# Fitting a minibinder to a charged and nonpolar surface

How can a small protein grip a surface where charged helices lie beside strands bearing nonpolar side chains? Covering nonpolar groups is favorable, but taking charges out of water is costly unless they find partners. Here a 66-residue minibinder meets that problem on an antibiotic biosynthesis monooxygenase from Actinomycetes.

Target: MGHPQPFRIMLTMHIHPGREQEFEQTWLRIGDGVTSHPANLGQWLIRSEDEASTYFIISDWVDEAQFRAFEQSPGHLEHRKILHPLRASGSMVTGTVLTHLVGAASA

Starting binder: MITVKDVEREVRNASYASETLEEFKQFGKELKEKYKGTPELFEAAMKTWRDYYEQAKEFYKEGKEQ

Predicted starting complex, target first:
């Protein structure tokens, strides 16, 4: 039984100016708790090159239901509590990854 | 057409976007008005909102905790 089309979380986080390095280090430190989840396919922290103090997070899951279960878990709540003081604002959008075309540089 | 799944996603995204418990509480009030005419969507909205509101109460209790 496969998961042909991952469920993707796309977060935007605007971090309080001056707390960017603290945010990056904190996110990396707690990220092991997310990627160790059996339904997590991986995640990325992306620093915006267009807006100061702004980050994008991509997190891929085998399906929406398993992400929803994680989202309501005590572990996820704890991660939100740790990160919340560092962020000034944020938003979340979600989607289904329909296709991934592997680029030549990845061969 | 708006589905139960669309409503649940709307509420979850708002939980993440809210900066304070009071903002999410206000969102809940607006949610009641938005879906009061559509019982299935209303039930999904309020159940989802209540679930995240209970988590949010724990999340925001600390207030000034780092």
């Amino acid at each position: 039984m496969g998961h042909p089309q991952p469920f993707r979380i796309m977060l935007t986080m605007h971090i309080h100016p001056g707390r960017e390095q603290e945010f990056e280090q904190t996110w990396l430190r707690i990220g092991d708790g997310v990627t160790s989840h059996p339904a997590n396919l991986g995640q990325w922290l992306i620093r915006s090159e267009d807006e100061a103090s702004t980050y994008f997070i991509i997190s891929d899951w085998v399906d929406e239901a398993q992400f929803r279960a994680f989202e309501q878990s005590p572990g996820h709540l704890e991660h939100r509590k740790i990160l919340h003081p560092l962020r000034a604002s944020g938003s979340m959008v979600t989607g289904t990854v329909l296709t991934h075309l592997v680029g030549a540089a990845s061969a | 057409m708006i589905t139960v799944k669309d409503v649940e996603r709307e509420v979850r995204n708002a939980s993440y976007a809210s900066e304070t418990l009071e903002e999410f509480k206000q969102f809940g009030k607006e949610l009641k008005e938005k879906y009061k005419g559509t019982p299935e969507l209303f039930e999904a909205a309020m159940k989802t909102w209540r679930d995240y509101y209970e988590q949010a109460k724990e999340f925001y209790k600390e207030g000034k905790e780092q």

All structures and binding effects here are computed, not measured, and may be mistaken. Each variant makes substitutions in the incumbent, the best binder so far, and they carry forward only where stated.

## Variant 1

Problem: The starting binder has no reliable pose, so its contacts are unknown. Determine whether R to E at position 12 (helix 1) with Q to E at position 55 (helix 3) retains, exceeds or falls short of its predicted binding.

Solution: It falls short. The pose stays uncertain, leaving the cause open.

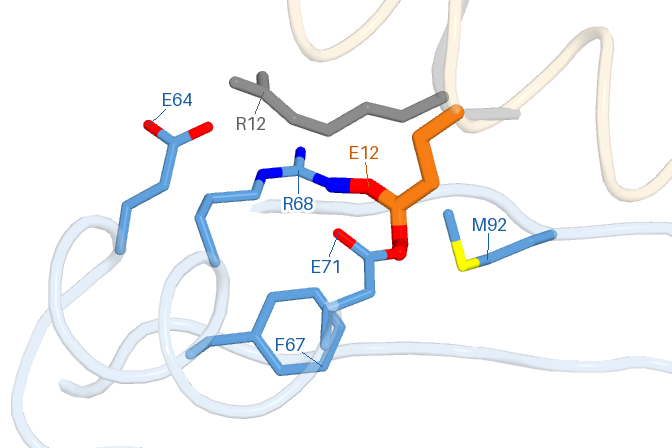
R to E at position 12 (old side chain gray, new orange), with target residues including R68 and E71 in blue. Throughout, dashed lines are the polar contacts of just the one model drawn; the discussion ignores those that don't recur across predictions.

## Variant 2

Problem: Which way does predicted affinity move with F to Q at position 59, a loop residue whose contacts are unknown?

Solution: Downward. Losing an aromatic ring may cost packing, but neither model is dependable enough to tell.

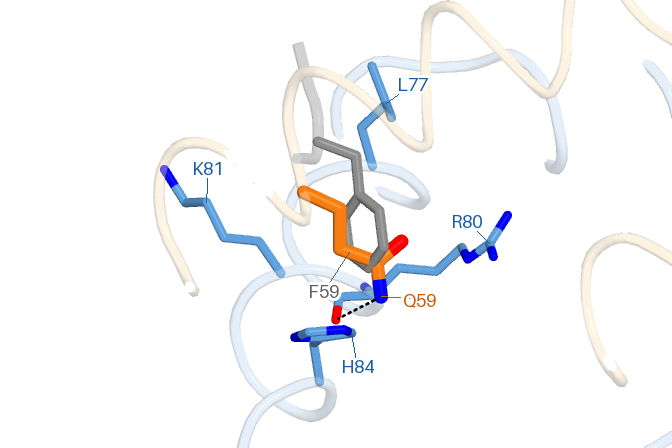
F to Q at position 59, with target L77, R80, K81 and H84.

## Variant 3

Problem: Claim: D to E at position 51 with Y to Q at position 52, both in helix 3, improves predicted binding. Agree or disagree?

Solution: Agree, and this becomes the incumbent. A pose emerges, yet neither new residue steadily touches the target, so their contacts do not explain the gain.

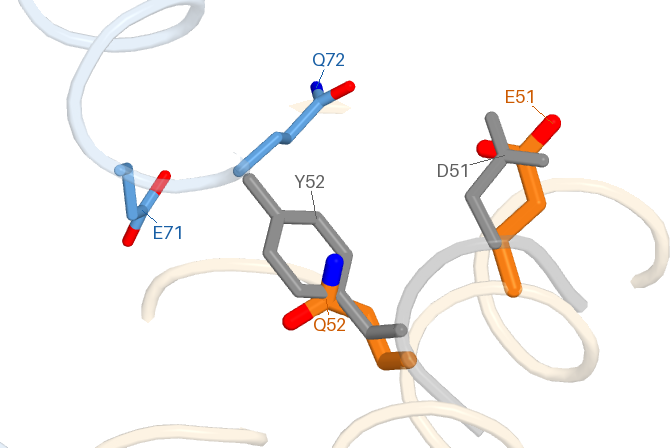
D to E at position 51 and Y to Q at position 52, with target E71 and Q72.

## Variant 4

Problem: Binder Q55 rests against target L77. If we change Q to A at position 55, does the modelled hold differ?

Solution: Yes, it loosens. Alanine still reaches target L77, but perhaps covers less of it.

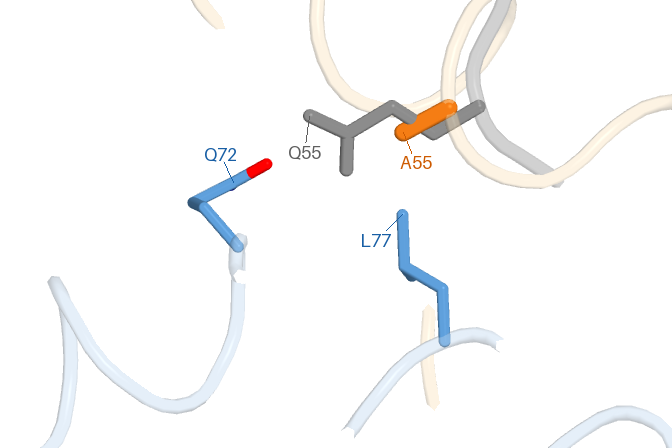
Q to A at position 55, with target Q72 and L77.

## Variant 5

Problem: Binder Y16, in helix 1, nestles among target L11, R87, S91 and M92, hydrogen bonding to R87. Would you expect tighter or looser binding from Y to N at position 16?

Solution: Looser, by prediction, and the pose becomes uncertain. Asparagine is probably too small to replace the ring.

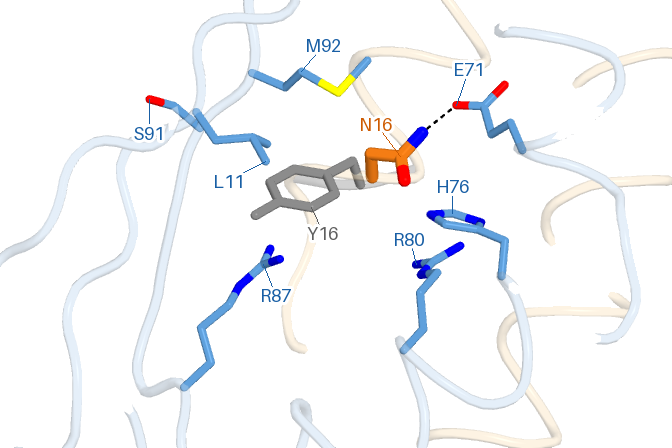
Y to N at position 16, with target residues including L11, R87, S91 and M92.

## Variant 6

Problem: Binder N13, in helix 1, hydrogen bonds to target R68 and T94 and touches M92. Determine how N to L at position 13 compares with the incumbent.

Solution: Predicted binding falls short. Leucine still touches target M92 but cannot make those hydrogen bonds, the likely cost. Binder K5 and K61 also lose contacts.

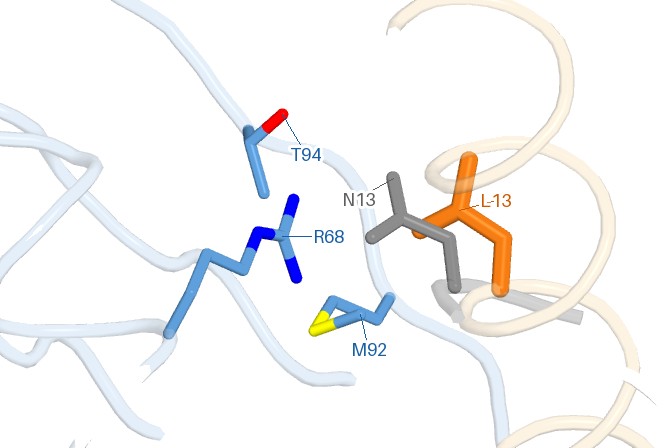
N to L at position 13, with target R68, M92 and T94.

## Variant 7

Problem: Binder S18, in a loop, grazes target H84 and R87. Which way does predicted affinity move when S to E at position 18 accompanies N to L at position 13?

Solution: Downward. Binder E18 only brushes target R87, apparently not offsetting the hydrogen bonds missing at L13. Binder E19 and K61 also lose contacts.

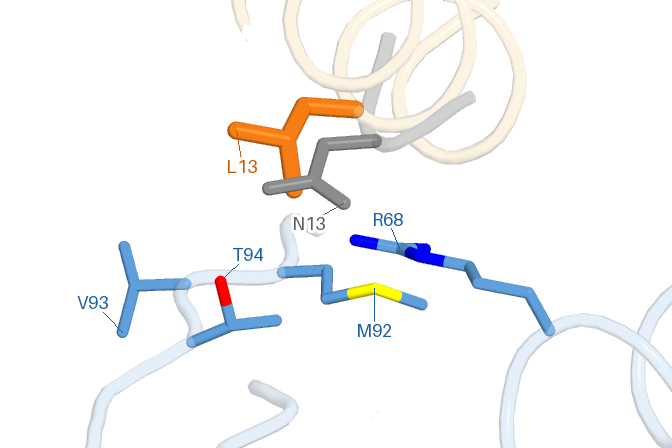
N to L at position 13, with target R68, M92, V93 and T94.

## Variant 8

Problem: Binder R12 leans on target R68, while binder Y16 spans target L11, R87, S91 and M92. Claim: R to S at position 12 with Y to I at position 16 binds better. Agree or disagree?

Solution: Disagree; predicted binding is far worse, without a reliable pose. Branched isoleucine may be a poor replacement for a flat ring, though either substitution could contribute.

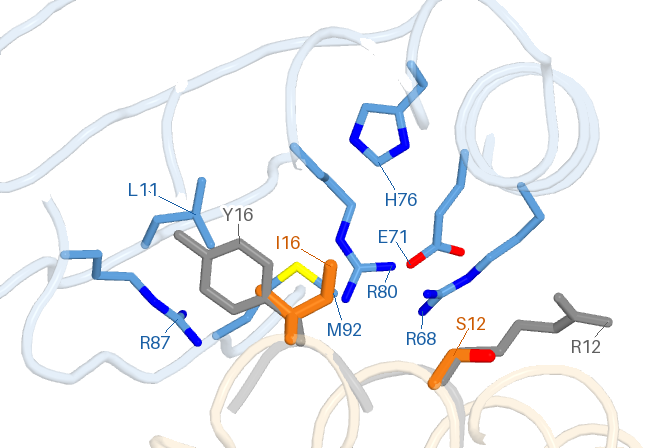
R to S at position 12 and Y to I at position 16, with target residues including L11, R68 and R87.

## Variant 9

Problem: Binder R9, in helix 1, forms a salt bridge with target E64; binder F59 lies against target R80, K81 and H84. Does the modelled hold differ with R to G at position 9 and F to L at position 59?

Solution: Yes, it weakens, and no clear pose remains. Lost charge, a floppier helix or the missing ring could each be responsible.

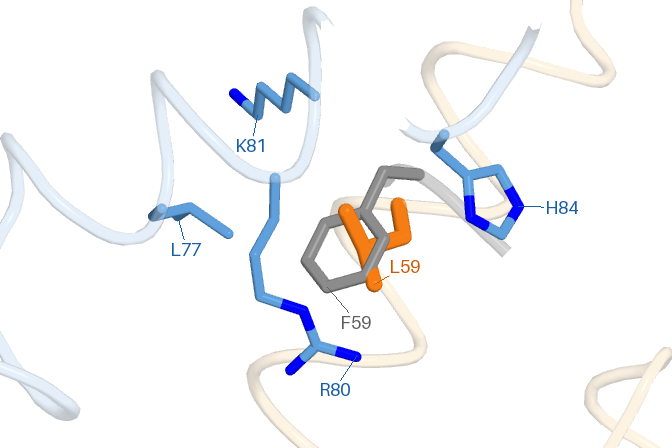
F to L at position 59, with target L77, R80, K81 and H84.

## Variant 10

Problem: Binder K5, in helix 1, pairs with target E64, and binder Q55 touches target L77. Would you expect tighter or looser binding from K to A at position 5 with Q to L at position 55?

Solution: Looser, in the model. Leucine touches target Q72 and L77, but alanine gives up the salt bridge, and a backbone hydrogen bond with target H84 shifts from binder E19 to F59. Neither substitution can be singled out.

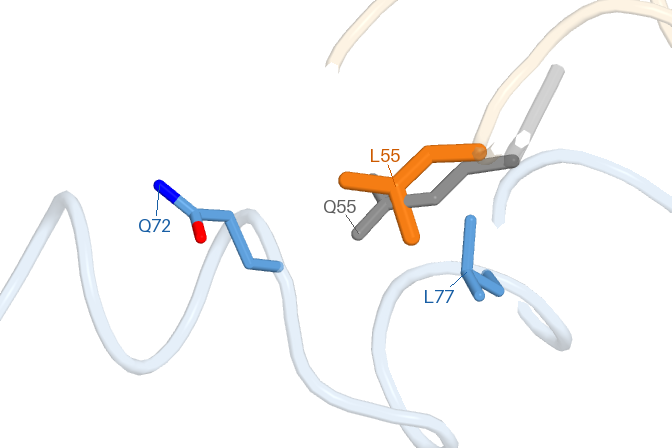
Q to L at position 55, with target Q72 and L77.

## Variant 11

Problem: Binder S18 skims target H84 and R87. Determine whether S to I at position 18 retains, exceeds or falls short of the incumbent's predicted binding.

Solution: It exceeds it and carries forward. Isoleucine only grazes target R87, but binder Y16 gains target G90 and binder E62 gains target K81. Other contacts disappear, including binder K5's salt bridge, so the benefit may come from subtly reseating the binder.

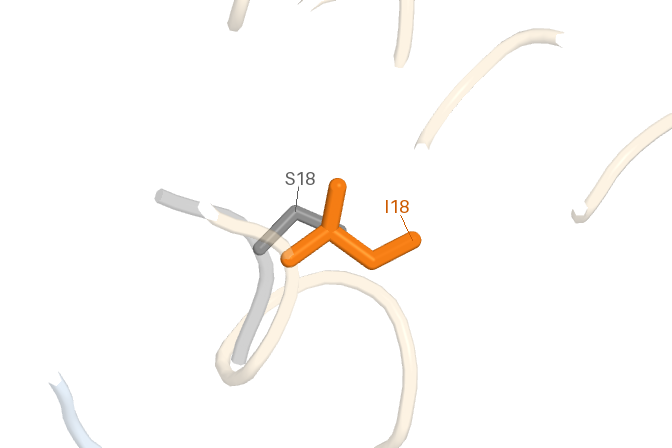
S to I at position 18, with no target residue near enough to draw.

## Variant 12

Problem: Binder R9 pairs with target E64, and binder Y16 covers the patch around target M92. Which way does predicted affinity move with R to E at position 9 and Y to V at position 16?

Solution: Steeply downward, leaving no trustworthy pose. Charge reversal and ring loss plausibly both hurt.

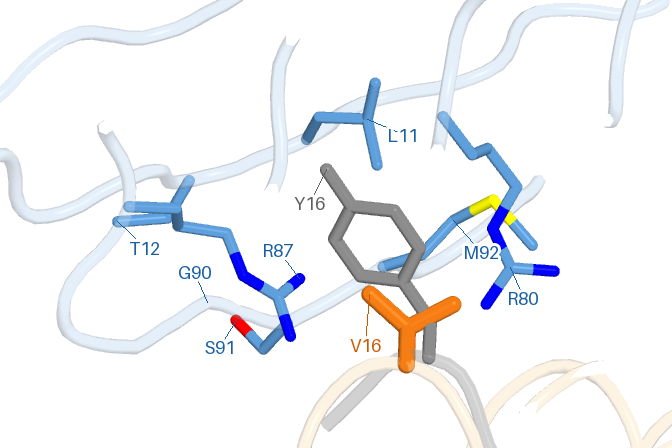
Y to V at position 16, with target residues including L11, R87, G90 and M92.

## Variant 13

Problem: Binder Q52 lacks a steady partner; binder loop residue E62 touches target K81. Claim: Q to R at position 52 with E to K at position 62 binds better. Agree or disagree?

Solution: Disagree; predicted binding is about equal. Lysine still touches target K81. Arginine gains a salt bridge with target E71, perhaps offset by repulsion from target R80.

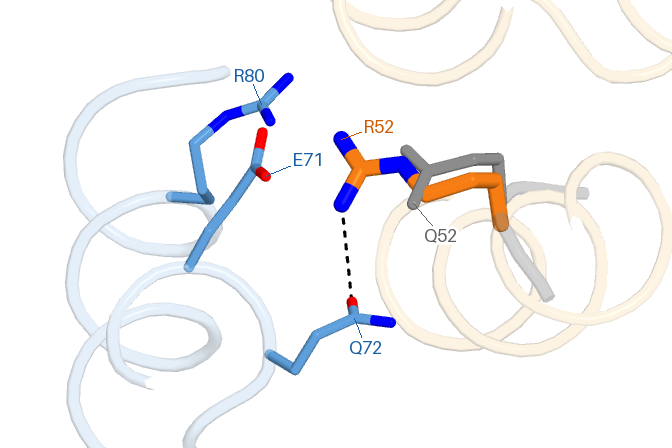
Q to R at position 52, with target E71, Q72 and R80.

## Variant 14

Problem: Binder R9 pairs with target E64; binder F59 contacts target L77, R80, K81 and H84. Does the modelled hold differ with R to E at position 9 and F to Y at position 59?

Solution: Yes, it weakens greatly. Tyrosine keeps the packing and adds a hydrogen bond to target R80, so the likelier cause is repulsion between binder E9 and target E64.

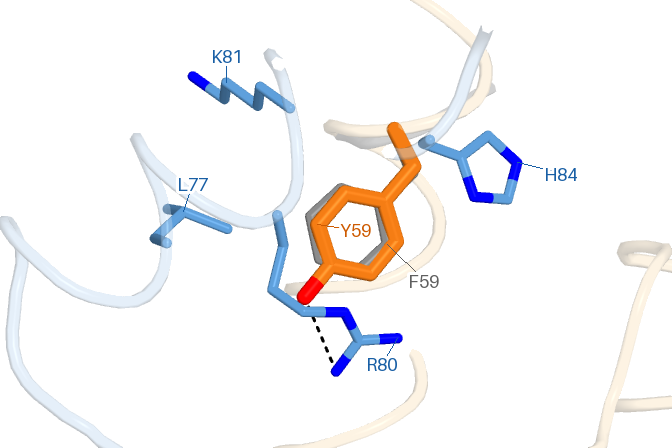
F to Y at position 59, with target L77, R80, K81 and H84.

## Variant 15

Problem: Binder R12 rests on target R68, and binder F59 on the helix bearing target H84. Would you expect tighter or looser binding from R to K at position 12 with F to Y at position 59?

Solution: Neither; predicted binding is similar. Lysine still touches target R68, and tyrosine keeps all of phenylalanine's partners except target H84. This tolerance further implicates charge reversal in variant 14.

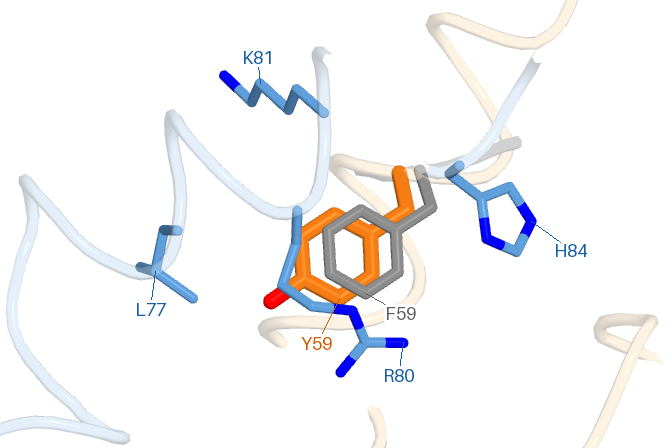
F to Y at position 59, with target L77, R80, K81 and H84.

## Variant 16

Problem: Binder E62 touches target K81, while its loop neighbor G63 has no steady partner. Determine how E to S at position 62 with G to T at position 63 compares with the incumbent.

Solution: It retains the predicted binding. Serine grazes target K81 and threonine grazes target H84 and P85, probably too lightly to matter.

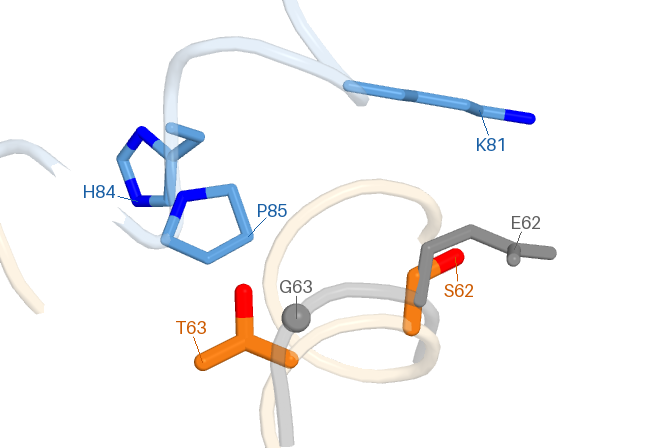
E to S at position 62 and G to T at position 63, with target K81, H84 and P85.

## Variant 17

Problem: Binder loop residue Y60 just brushes target H84, and binder E62 touches target K81. Which way does predicted affinity move with Y to L at position 60 and E to S at position 62?

Solution: Sharply upward, and both carry forward. Leucine settles against target H84, while serine makes no steady contact. Since serine also appears in the neutral variant 16, leucine is the likelier contributor, though it is never tested alone.

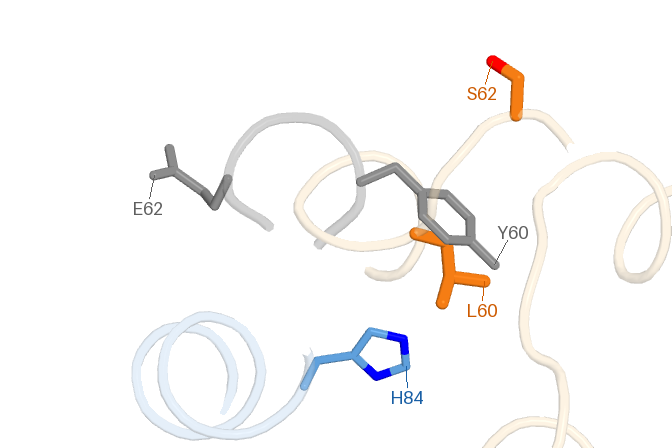
Y to L at position 60 and E to S at position 62, with target H84 and the old binder overlaid on the new pose.

## Variant 18

Problem: Binder R9 pairs with target E64, close to target R68. Claim: R to H at position 9 binds better. Agree or disagree?

Solution: Disagree; predicted binding is worse. Histidine, mostly uncharged, offers target E64 packing and a hydrogen bond, probably a poor exchange for the salt bridge. Binder N13 and Q55 also lose hydrogen bonds.

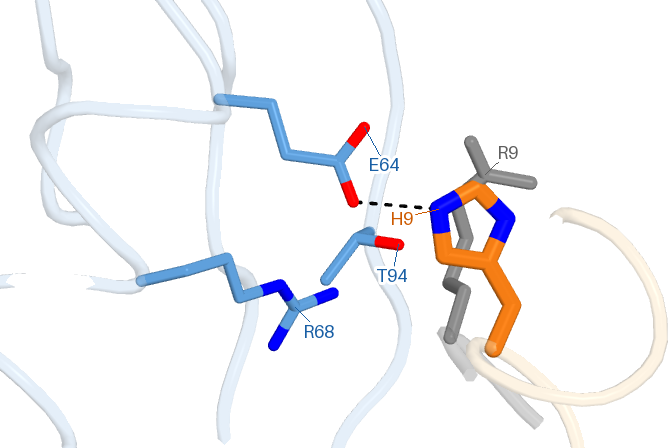
R to H at position 9, with target E64, R68 and T94.

## What this target wants

Variant 17 is best overall, with far better predicted binding than the start and a confidently modelled interface. It carries I18, E51, Q52, L60 and S62.

Final binder: MITVKDVEREVRNASYAIETLEEFKQFGKELKEKYKGTPELFEAAMKTWREQYEQAKEFLKSGKEQ

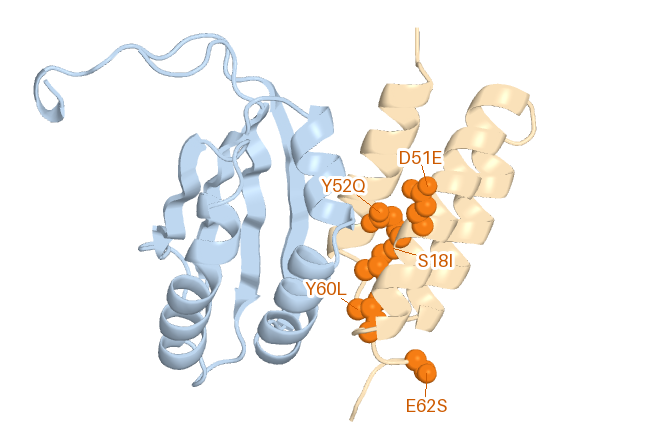
The final complex, with the target pale blue, the binder pale orange and side chains that differ from the start as orange spheres.

In binder helix 1, the predictions favor a positive arginine at position 9 for target E64, a hydrogen-bonding asparagine at 13 for target R68 and T94, and tyrosine at 16, whose ring spans target L11, R80, R87 and G90 through M92.

Farther along, they favor glutamine at 55, hydrogen bonded to the backbone of target Q72, an aromatic ring at 59 against target L77, R80, K81 and H84, and probably leucine at 60 against target H84. Binder E19 and E58 add salt bridges to target R87 and K81, respectively, though neither is varied. Binder I18 and the E51/Q52 pair are favored despite little direct contact.

The predictions argue against removing or reversing the charge at position 9, making 13 nonpolar, shrinking 55, or giving up the ring at 16 or 59.